The target is a lipocalin/cytosolic fatty-acid binding domain-containing protein from Pteriomorphia.

Target sequence: MALEEIKEKFVGVWKLDRSENFQEFLQEVGVGLPLRKMASLAKPEMTISIENDNKIKIVMKTGFFTQEDCFHLNEEFLKEMQGTLMKAIASYEDGMIKMTNTPVDPNSKVKQQVIHRERVGDEIILTLHTGNVVCKRYMKKIG

Starting minibinder sequence: NLSEEEKKYFEEIYKLIQDEDKSISDTVDDVLEILLDINKKFGRDIEEAVAIALKILRKAIKKTKDKKKKKRLKKILKFLKEELMYLFGD

This is the structural model for those sequences.
């Protein structure tokens, strides 16, 4: 049921089209001004697939980084996000893939991240939560 | 295929990361500002400019023999990577 819906609605290759409140999100997580200036210039590509053993794979790619998450729903997993060890868990609820990423080191400067992915019409909307700030990033299908 | 003028901006990054009198966060901010300047002045795609800067930093780490200087360069790389991670929106 969940995997069939994910295959139908989320699998594919997606490209960032536009964002709402991304500057406020970056400021809330403590990102410096130079990177906030760069924010609108980067256009990540997202690939979602279903792998062997029913794992979901999400690959986020820019010209300088690739991040690959491969996981079963409702099972905690470890991943390295650009040198920071993170623990993550994802569920499929309310038509959304919901993921929480938390640094393993409590002293890390990287903050906990809550990401929801929802298919709406022709787009996947990424909703990012931190503090009282909600950011939306709109991904359009390219393959 | 960098012009001689554009190469000077990337050479400034190499010099900047060697300056032991600057904090890690100030160094990273200054590197990012140079990358923005490269994008504005030369039309270099920002993701490509970032990729080149990361290569410069990794090469500097590989070539540096002094343990203290090498450790500082690794901290700069770690900080920069943590900052850049947020551009994924993940």
């Amino acid at each position: 049921m969940a995997l069939e819906e994910i295959k139908e609605k989320f699998v594919g290759v997606w490209k960032l089209d536009r964002s709402e409140n991304f500057q406020e999100f970056l400021q809330e997580v403590g990102v410096g001004l130079p990177l906030r200036k760069m924010a609108s210039l980067a256009k990540p590509e997202m690939t979602i697939s279903i792998e062997n053993d029913n794992k979901i794979k999400i690959v986020m790619k820019t010209g300088f980084f690739t991040q690959e998450d491969c996981f079963h729903l409702n099972e905690e997993f470890l991943k390295e996000m650009q040198g920071t060890l993170m623990k993550a868990i994802a569920s499929y609820e309310d038509g959304m893939i919901k993921m929480t990423n938390t640094p393993v080191d409590p002293n890390s400067k990287v903050k906990q991240q809550v990401i929801h992915r929802e298919r709406v019409g022709d787009e996947i909307i990424l909703t990012l939560h931190t503090g009282n700030v909600v950011c939306k990033r709109y991904m359009k299908k390219i393959g | 295929n960098l012009s001689e003028e554009e190469k000077k901006y990337f050479e400034e990054i190499y010099k900047l990361i060697q300056d032991e009198d600057k904090s890690i966060s100030d160094t990273v901010d200054d590197v990012l500002e140079i990358l923005l300047d490269i994008n504005k002045k030369f039309g270099r795609d920002i993701e490509e400019a970032v990729a080149i800067a990361l290569k410069i930093l990794r090469k500097a780490i590989k070539k540096t023999k002094d343990k203290k200087k090498k450790k500082r360069l690794k901290k700069i790389l770690k900080f920069l990577k943590e900052e850049l991670m947020y551009l994924f929106g993940d």

All structures and binding outcomes here are computational estimates, and none has been measured.

## Variant 1: L84F

In the prediction, L84F seems to hurt binding relative to the starting design, which remains the baseline. L84, in binder helix 4, rests against target F64 and F65. Phenylalanine keeps these contacts and adds target L35 and M38, but binder E33 loses its salt bridge to target K37, and binder Y86 leaves target L26. The larger ring may disturb the surrounding fit.

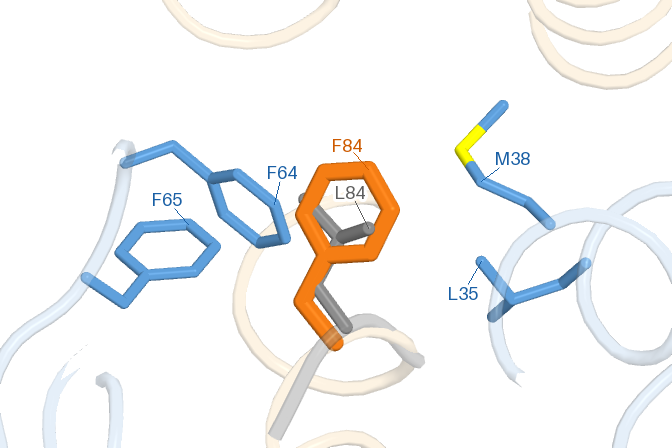
L84F is shown with the old side chain in gray, the new one in orange, and target L35, M38, F64 and F65 in blue. In every panel, a dashed line is a polar contact in that particular model; some don't hold up in repeat predictions, and the text doesn't count them.

## Variant 2: E47Q

According to the prediction, the E47Q variant binds far worse than the baseline. E47, in binder helix 3, hydrogen-bonds to the target backbone at K43 and G63. Glutamine keeps only the K43 bond, and binder L87 loses target F64. A carboxylate, which accepts hydrogen bonds through both oxygens, probably bridges these loops better than an amide.

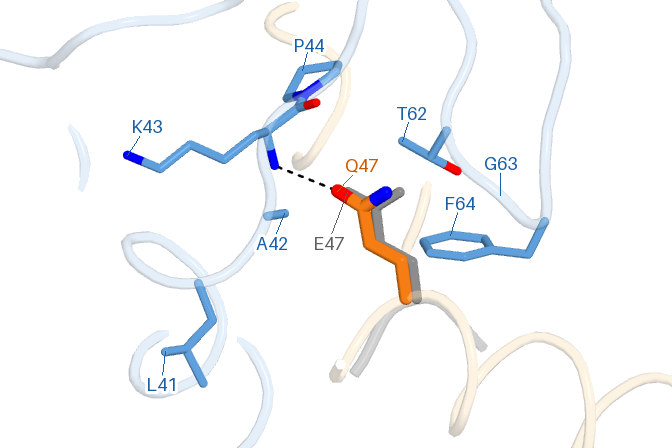
E47Q is shown with target A42, K43, T62, G63 and F64.

## Variant 3: E33I

The binder is changed by E33I, with no net effect on predicted binding, so the baseline stands. At this helix 2 position, isoleucine keeps glutamate's contact with target P34 but gives up the salt bridge to target K37. That bridge apparently contributes little.

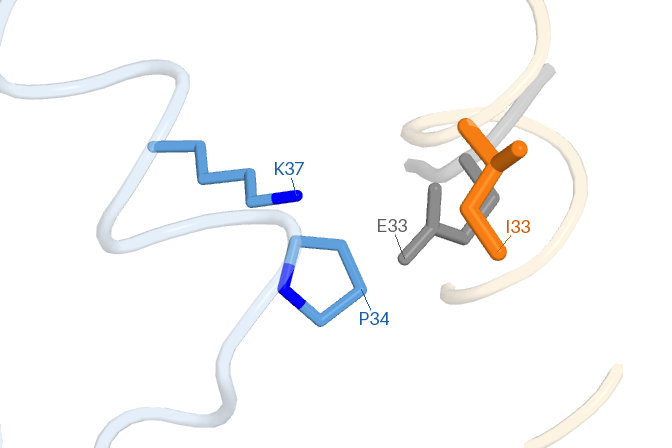
E33I is shown beside target P34 and K37.

## Variant 4: L36V

If L36V is introduced, binding is expected to weaken. L36, in binder helix 2, lies against target P34, K37 and M38. Valine loses P34, suggesting that it is too short to cover this stretch of the target helix. Leucine is kept.

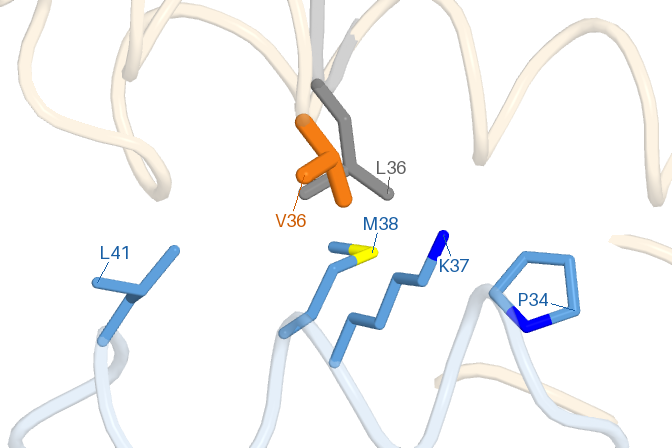
L36V is shown with target P34, K37, M38 and L41.

## Variant 5: L54G/D90I

For predicted binding, L54G/D90I is strongly detrimental. In binder helix 3, glycine removes the contact with target F65 and may loosen the helix. At the binder's C terminus, isoleucine trades a salt bridge to target R117 and a backbone hydrogen bond to Q113 for glancing contacts with target M81, Q113 and I115. Either edit could be responsible, and neither is kept.

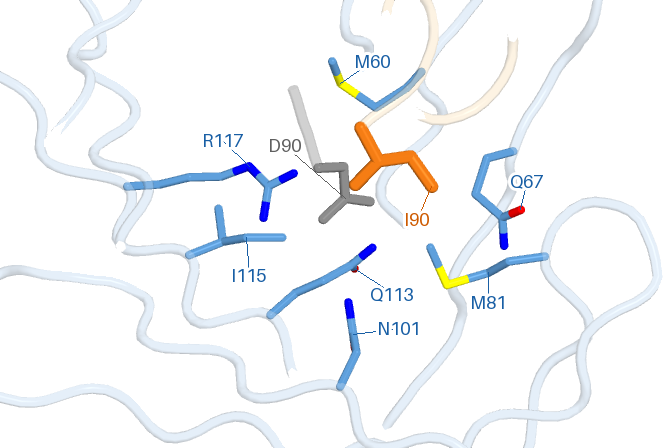
D90I is shown with target M81, Q113, I115 and R117.

## Variant 6: Y86H

Y86H seems to help predicted binding and is carried into the baseline. Tyrosine, in binder helix 4, touches target L26, V29 and V31. Histidine keeps V31 and exchanges the others for target L35 and Q82, while binder E82 gains target Q82 and G83. A smaller polar ring may better suit this border between hydrophobic and polar surface.

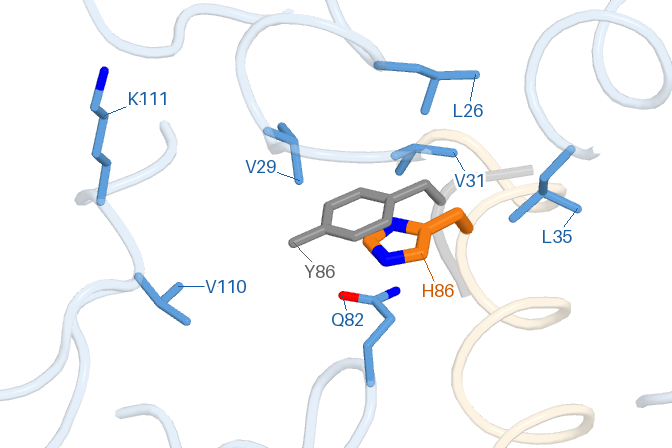
Y86H is shown with target L26, V29, V31, L35 and Q82.

## Variant 7: E47Q/V50L

The E47Q/V50L variant is predicted to bind far worse than the new baseline. Binder Q47 loses the hydrogen bonds to the target backbone and touches only F64. One turn along helix 3, leucine meets target M38 and F64, as valine does. Because E47Q alone is already very damaging, it could account for the result, leaving the effect of V50L unresolved.

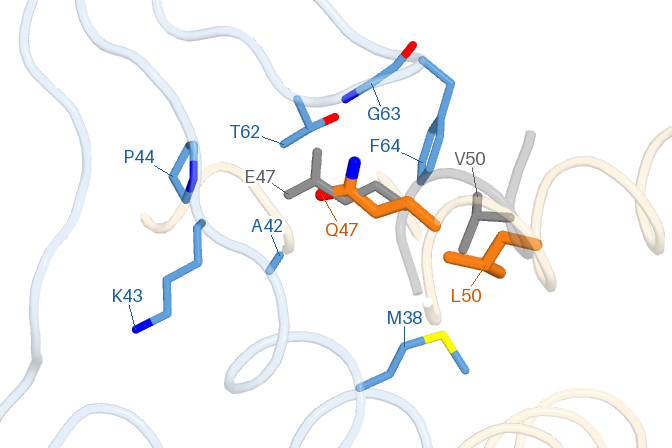
E47Q/V50L is shown with target M38, K43, G63 and F64.

## Variant 8: L54E

The binder is changed by L54E, and a large impairment of computed binding follows. Leucine lies against target F65, whereas glutamate merely grazes F64. Binder E82 and M85 also lose target G83 and Q82, respectively. A charged group is probably a poor partner for this aromatic patch.

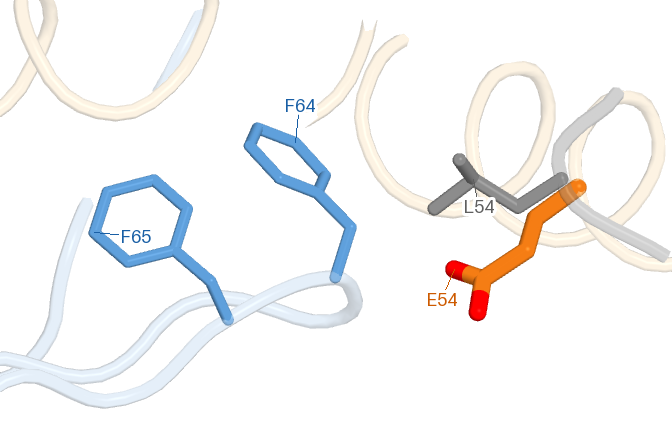
L54E is shown beside target F64 and F65.

## Variant 9: L84Y

If L84Y is introduced, binding is expected to weaken sharply. Tyrosine keeps target F64 and reaches M38, but both it and binder L54 lose target F65. Together with L84F, this suggests that an aromatic ring is too bulky for the space leucine occupies.

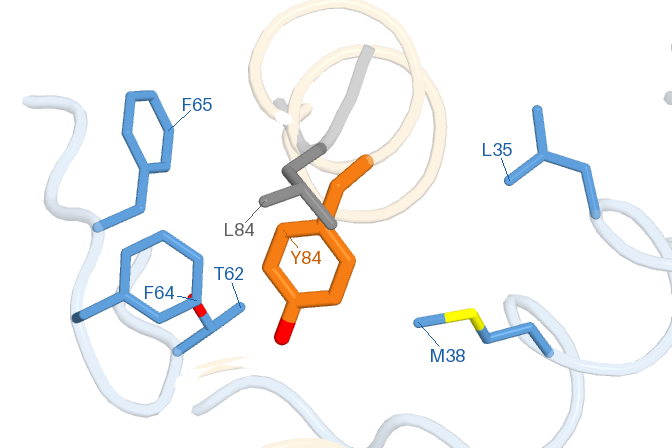
L84Y is shown with target M38, F64 and F65.

## Variant 10: K81Y

For modelled binding, K81Y is strongly detrimental. Lysine and tyrosine both contact target F65 from binder helix 4, but with tyrosine present, binder L54 and L84 lose that residue. The rigid ring may disrupt an arrangement around F65 that flexible lysine accommodates.

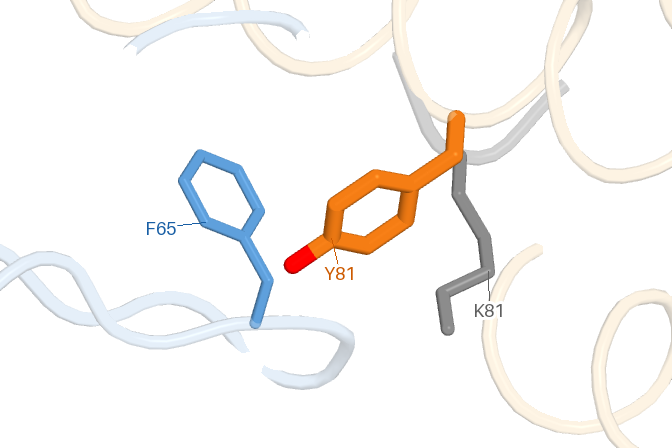
K81Y is shown beside target F65.

## Variant 11: L32F/V50T

L32F/V50T seems to help binding in the prediction, and both edits join Y86H in the baseline. In binder helix 2, phenylalanine meets target P34, L35 and M38 as leucine does, perhaps covering them more fully. Threonine keeps target F64 but loses M38, and binder A51 and L54 gain contact with F64. The benefit cannot be assigned to either edit alone. It comes despite loss of the salt bridge between binder E33 and target K37.

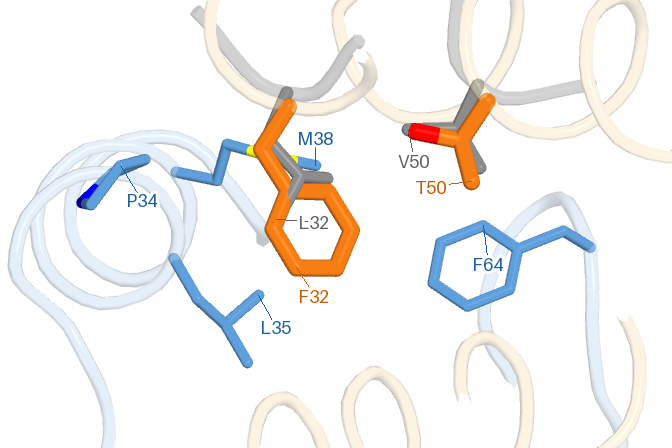
L32F/V50T is shown with target P34, L35, M38 and F64.

## Variant 12: F88L

According to the prediction, the F88L variant binds about as well as the baseline, which keeps F88. In binder helix 4, leucine loses target T62, F65 and T66 but retains M60, K61, Q67 and the backbone hydrogen bond to R137. A smaller hydrophobic side chain appears sufficient here.

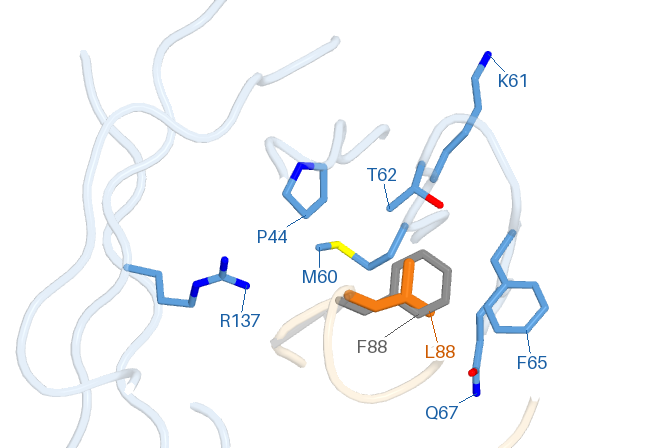
F88L is shown with target M60, K61, T62, F65, Q67 and R137.

## Variant 13: F88L/D90S

The binder is changed by F88L/D90S, with no net effect on computed binding, and neither edit is adopted. Binder L88 again holds target M60, K61 and the bond to R137, this time also keeping F65. In the current baseline, the terminal aspartate touches only target M60, and serine does likewise, so the charge seems dispensable.

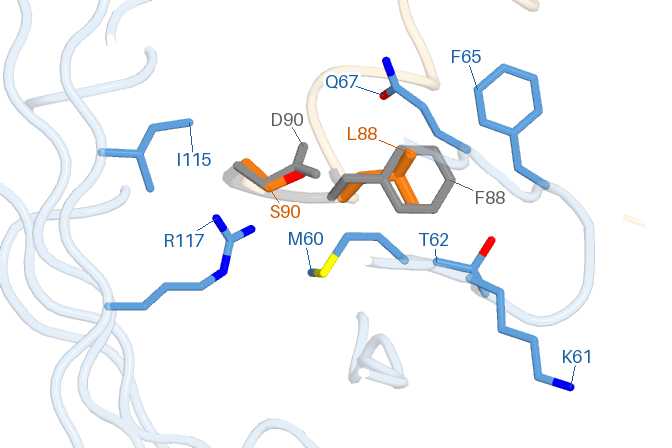
F88L/D90S is shown with target M60, K61, F65 and R117.

## Variant 14: T50S/L87I

If T50S/L87I is introduced, binding is expected to weaken greatly. Serine preserves threonine's contact with target F64. L87, in binder helix 4, spans target L35, M38, A39, A42 and F64, while isoleucine reaches only L35 and A39. Branching nearer the backbone may fit this hydrophobic site poorly, although a contribution from T50S cannot be excluded.

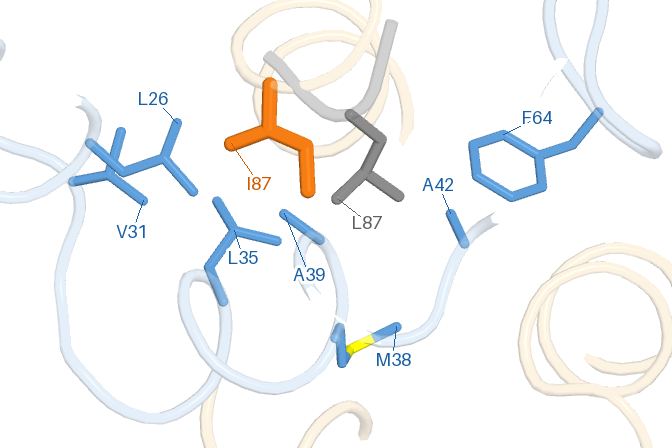
L87I is shown with target L35, M38, A39, A42 and F64.

## Variant 15: E83L

For predicted binding, E83L is highly detrimental. Both side chains touch target L35 from binder helix 4, so the local contact does not explain the result. The cost may be indirect, since binder L54 and K81 lose target F65 and binder E82 loses target Q82.

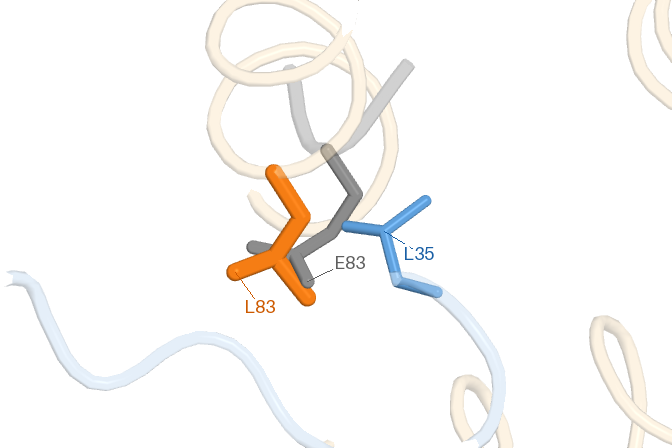
E83L is shown beside target L35.

## Variant 16: L36Y/L84V

L36Y/L84V seems to hurt modelled binding severely. Tyrosine keeps target K37 but exchanges P34 and M38 for L41. Valine still touches target F64 and F65, while nearby binder H86 loses target L35. Poorer coverage of the target helix is a plausible cause, but the effects of the edits cannot be separated.

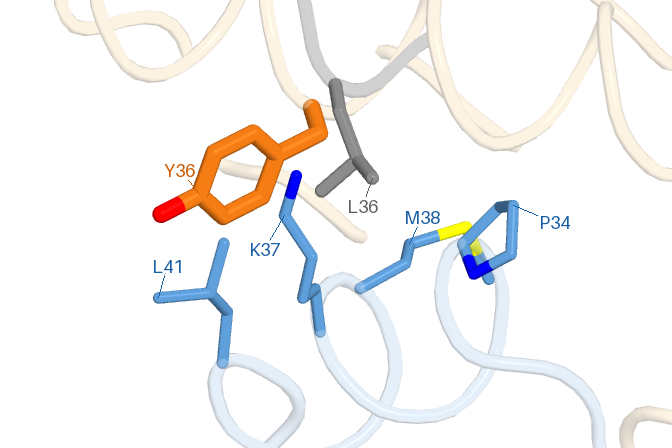
L36Y is shown with target P34, K37, M38 and L41.

## Variant 17: H86Q

According to the prediction, the H86Q variant binds far worse than the baseline. Glutamine retains target V31 and Q82 but loses L35, and binder E82 loses target G83. Polarity alone seems insufficient: histidine's compact ring may fit better than either a flexible amide or the larger tyrosine.

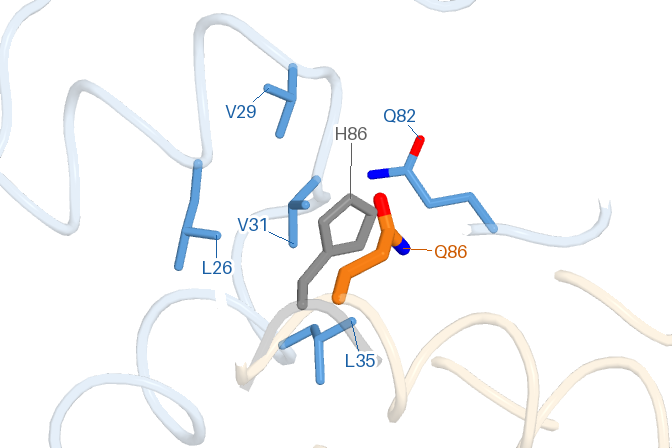
H86Q is shown with target V31, L35 and Q82.

## Variant 18: E82L

The binder is changed by E82L, and predicted binding is impaired. Glutamate, in binder helix 4, lies against target Q82 and G83. Leucine only brushes target Q82 and T84, and binder H86 loses its contact with Q82. This polar target loop probably favors a polar partner.

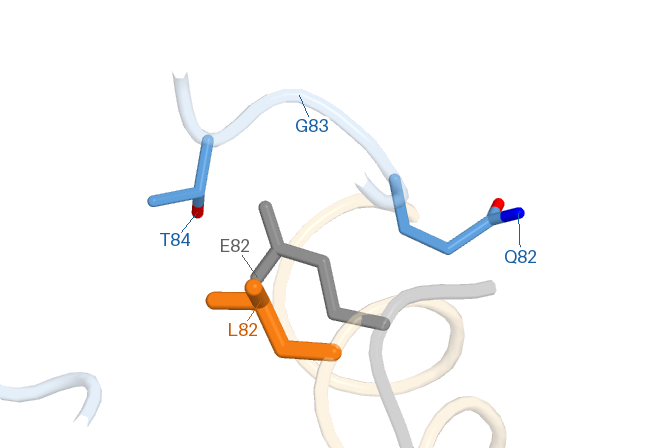
E82L is shown with target Q82, G83 and T84.

## Final design

The best design overall carries L32F/V50T/Y86H. It is predicted to bind far better than the starting design, and its interface is modelled with confidence.

Final sequence: NLSEEEKKYFEEIYKLIQDEDKSISDTVDDVFEILLDINKKFGRDIEEATAIALKILRKAIKKTKDKKKKKRLKKILKFLKEELMHLFGD

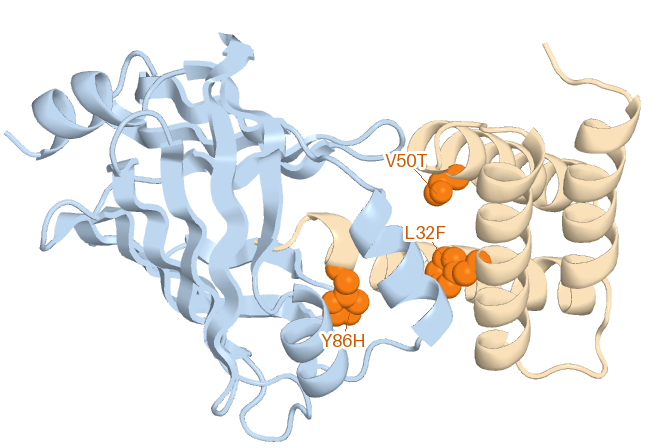
The whole final complex is shown with the target in pale blue, the binder in pale orange and the side chains changed by L32F/V50T/Y86H as orange spheres.

## What the target wants from a binder

The predictions favor closely fitted, mostly hydrophobic coverage of two target surfaces: the helix bearing P34, L35 and M38, and the loop bearing F64 and F65. On the binder, this means leucine at 36 for the helix, leucines at 54 and 84 for the loop, and probably leucine at 87 to span both. Phenylalanine at 32 and threonine at 50 are favored as a pair, while position 88 accepts phenylalanine or leucine.

Among the binder's polar residues, the predictions favor glutamate at 47 to bridge the target backbone at K43 and G63, and histidine at 86 between target V31, L35 and Q82. Binder K81, E82 and E83 are also best retained, whereas the charges at 33 and 90 appear optional.

The predictions disfavor aromatic rings at binder positions 81 and 84, a negative charge at 54, a shorter side chain at 36, glutamine at 47 or 86, and leucine at 82 or 83. Added bulk or hydrophobicity does not reliably improve predicted binding, particularly when neighboring binder residues lose their contact with target F65.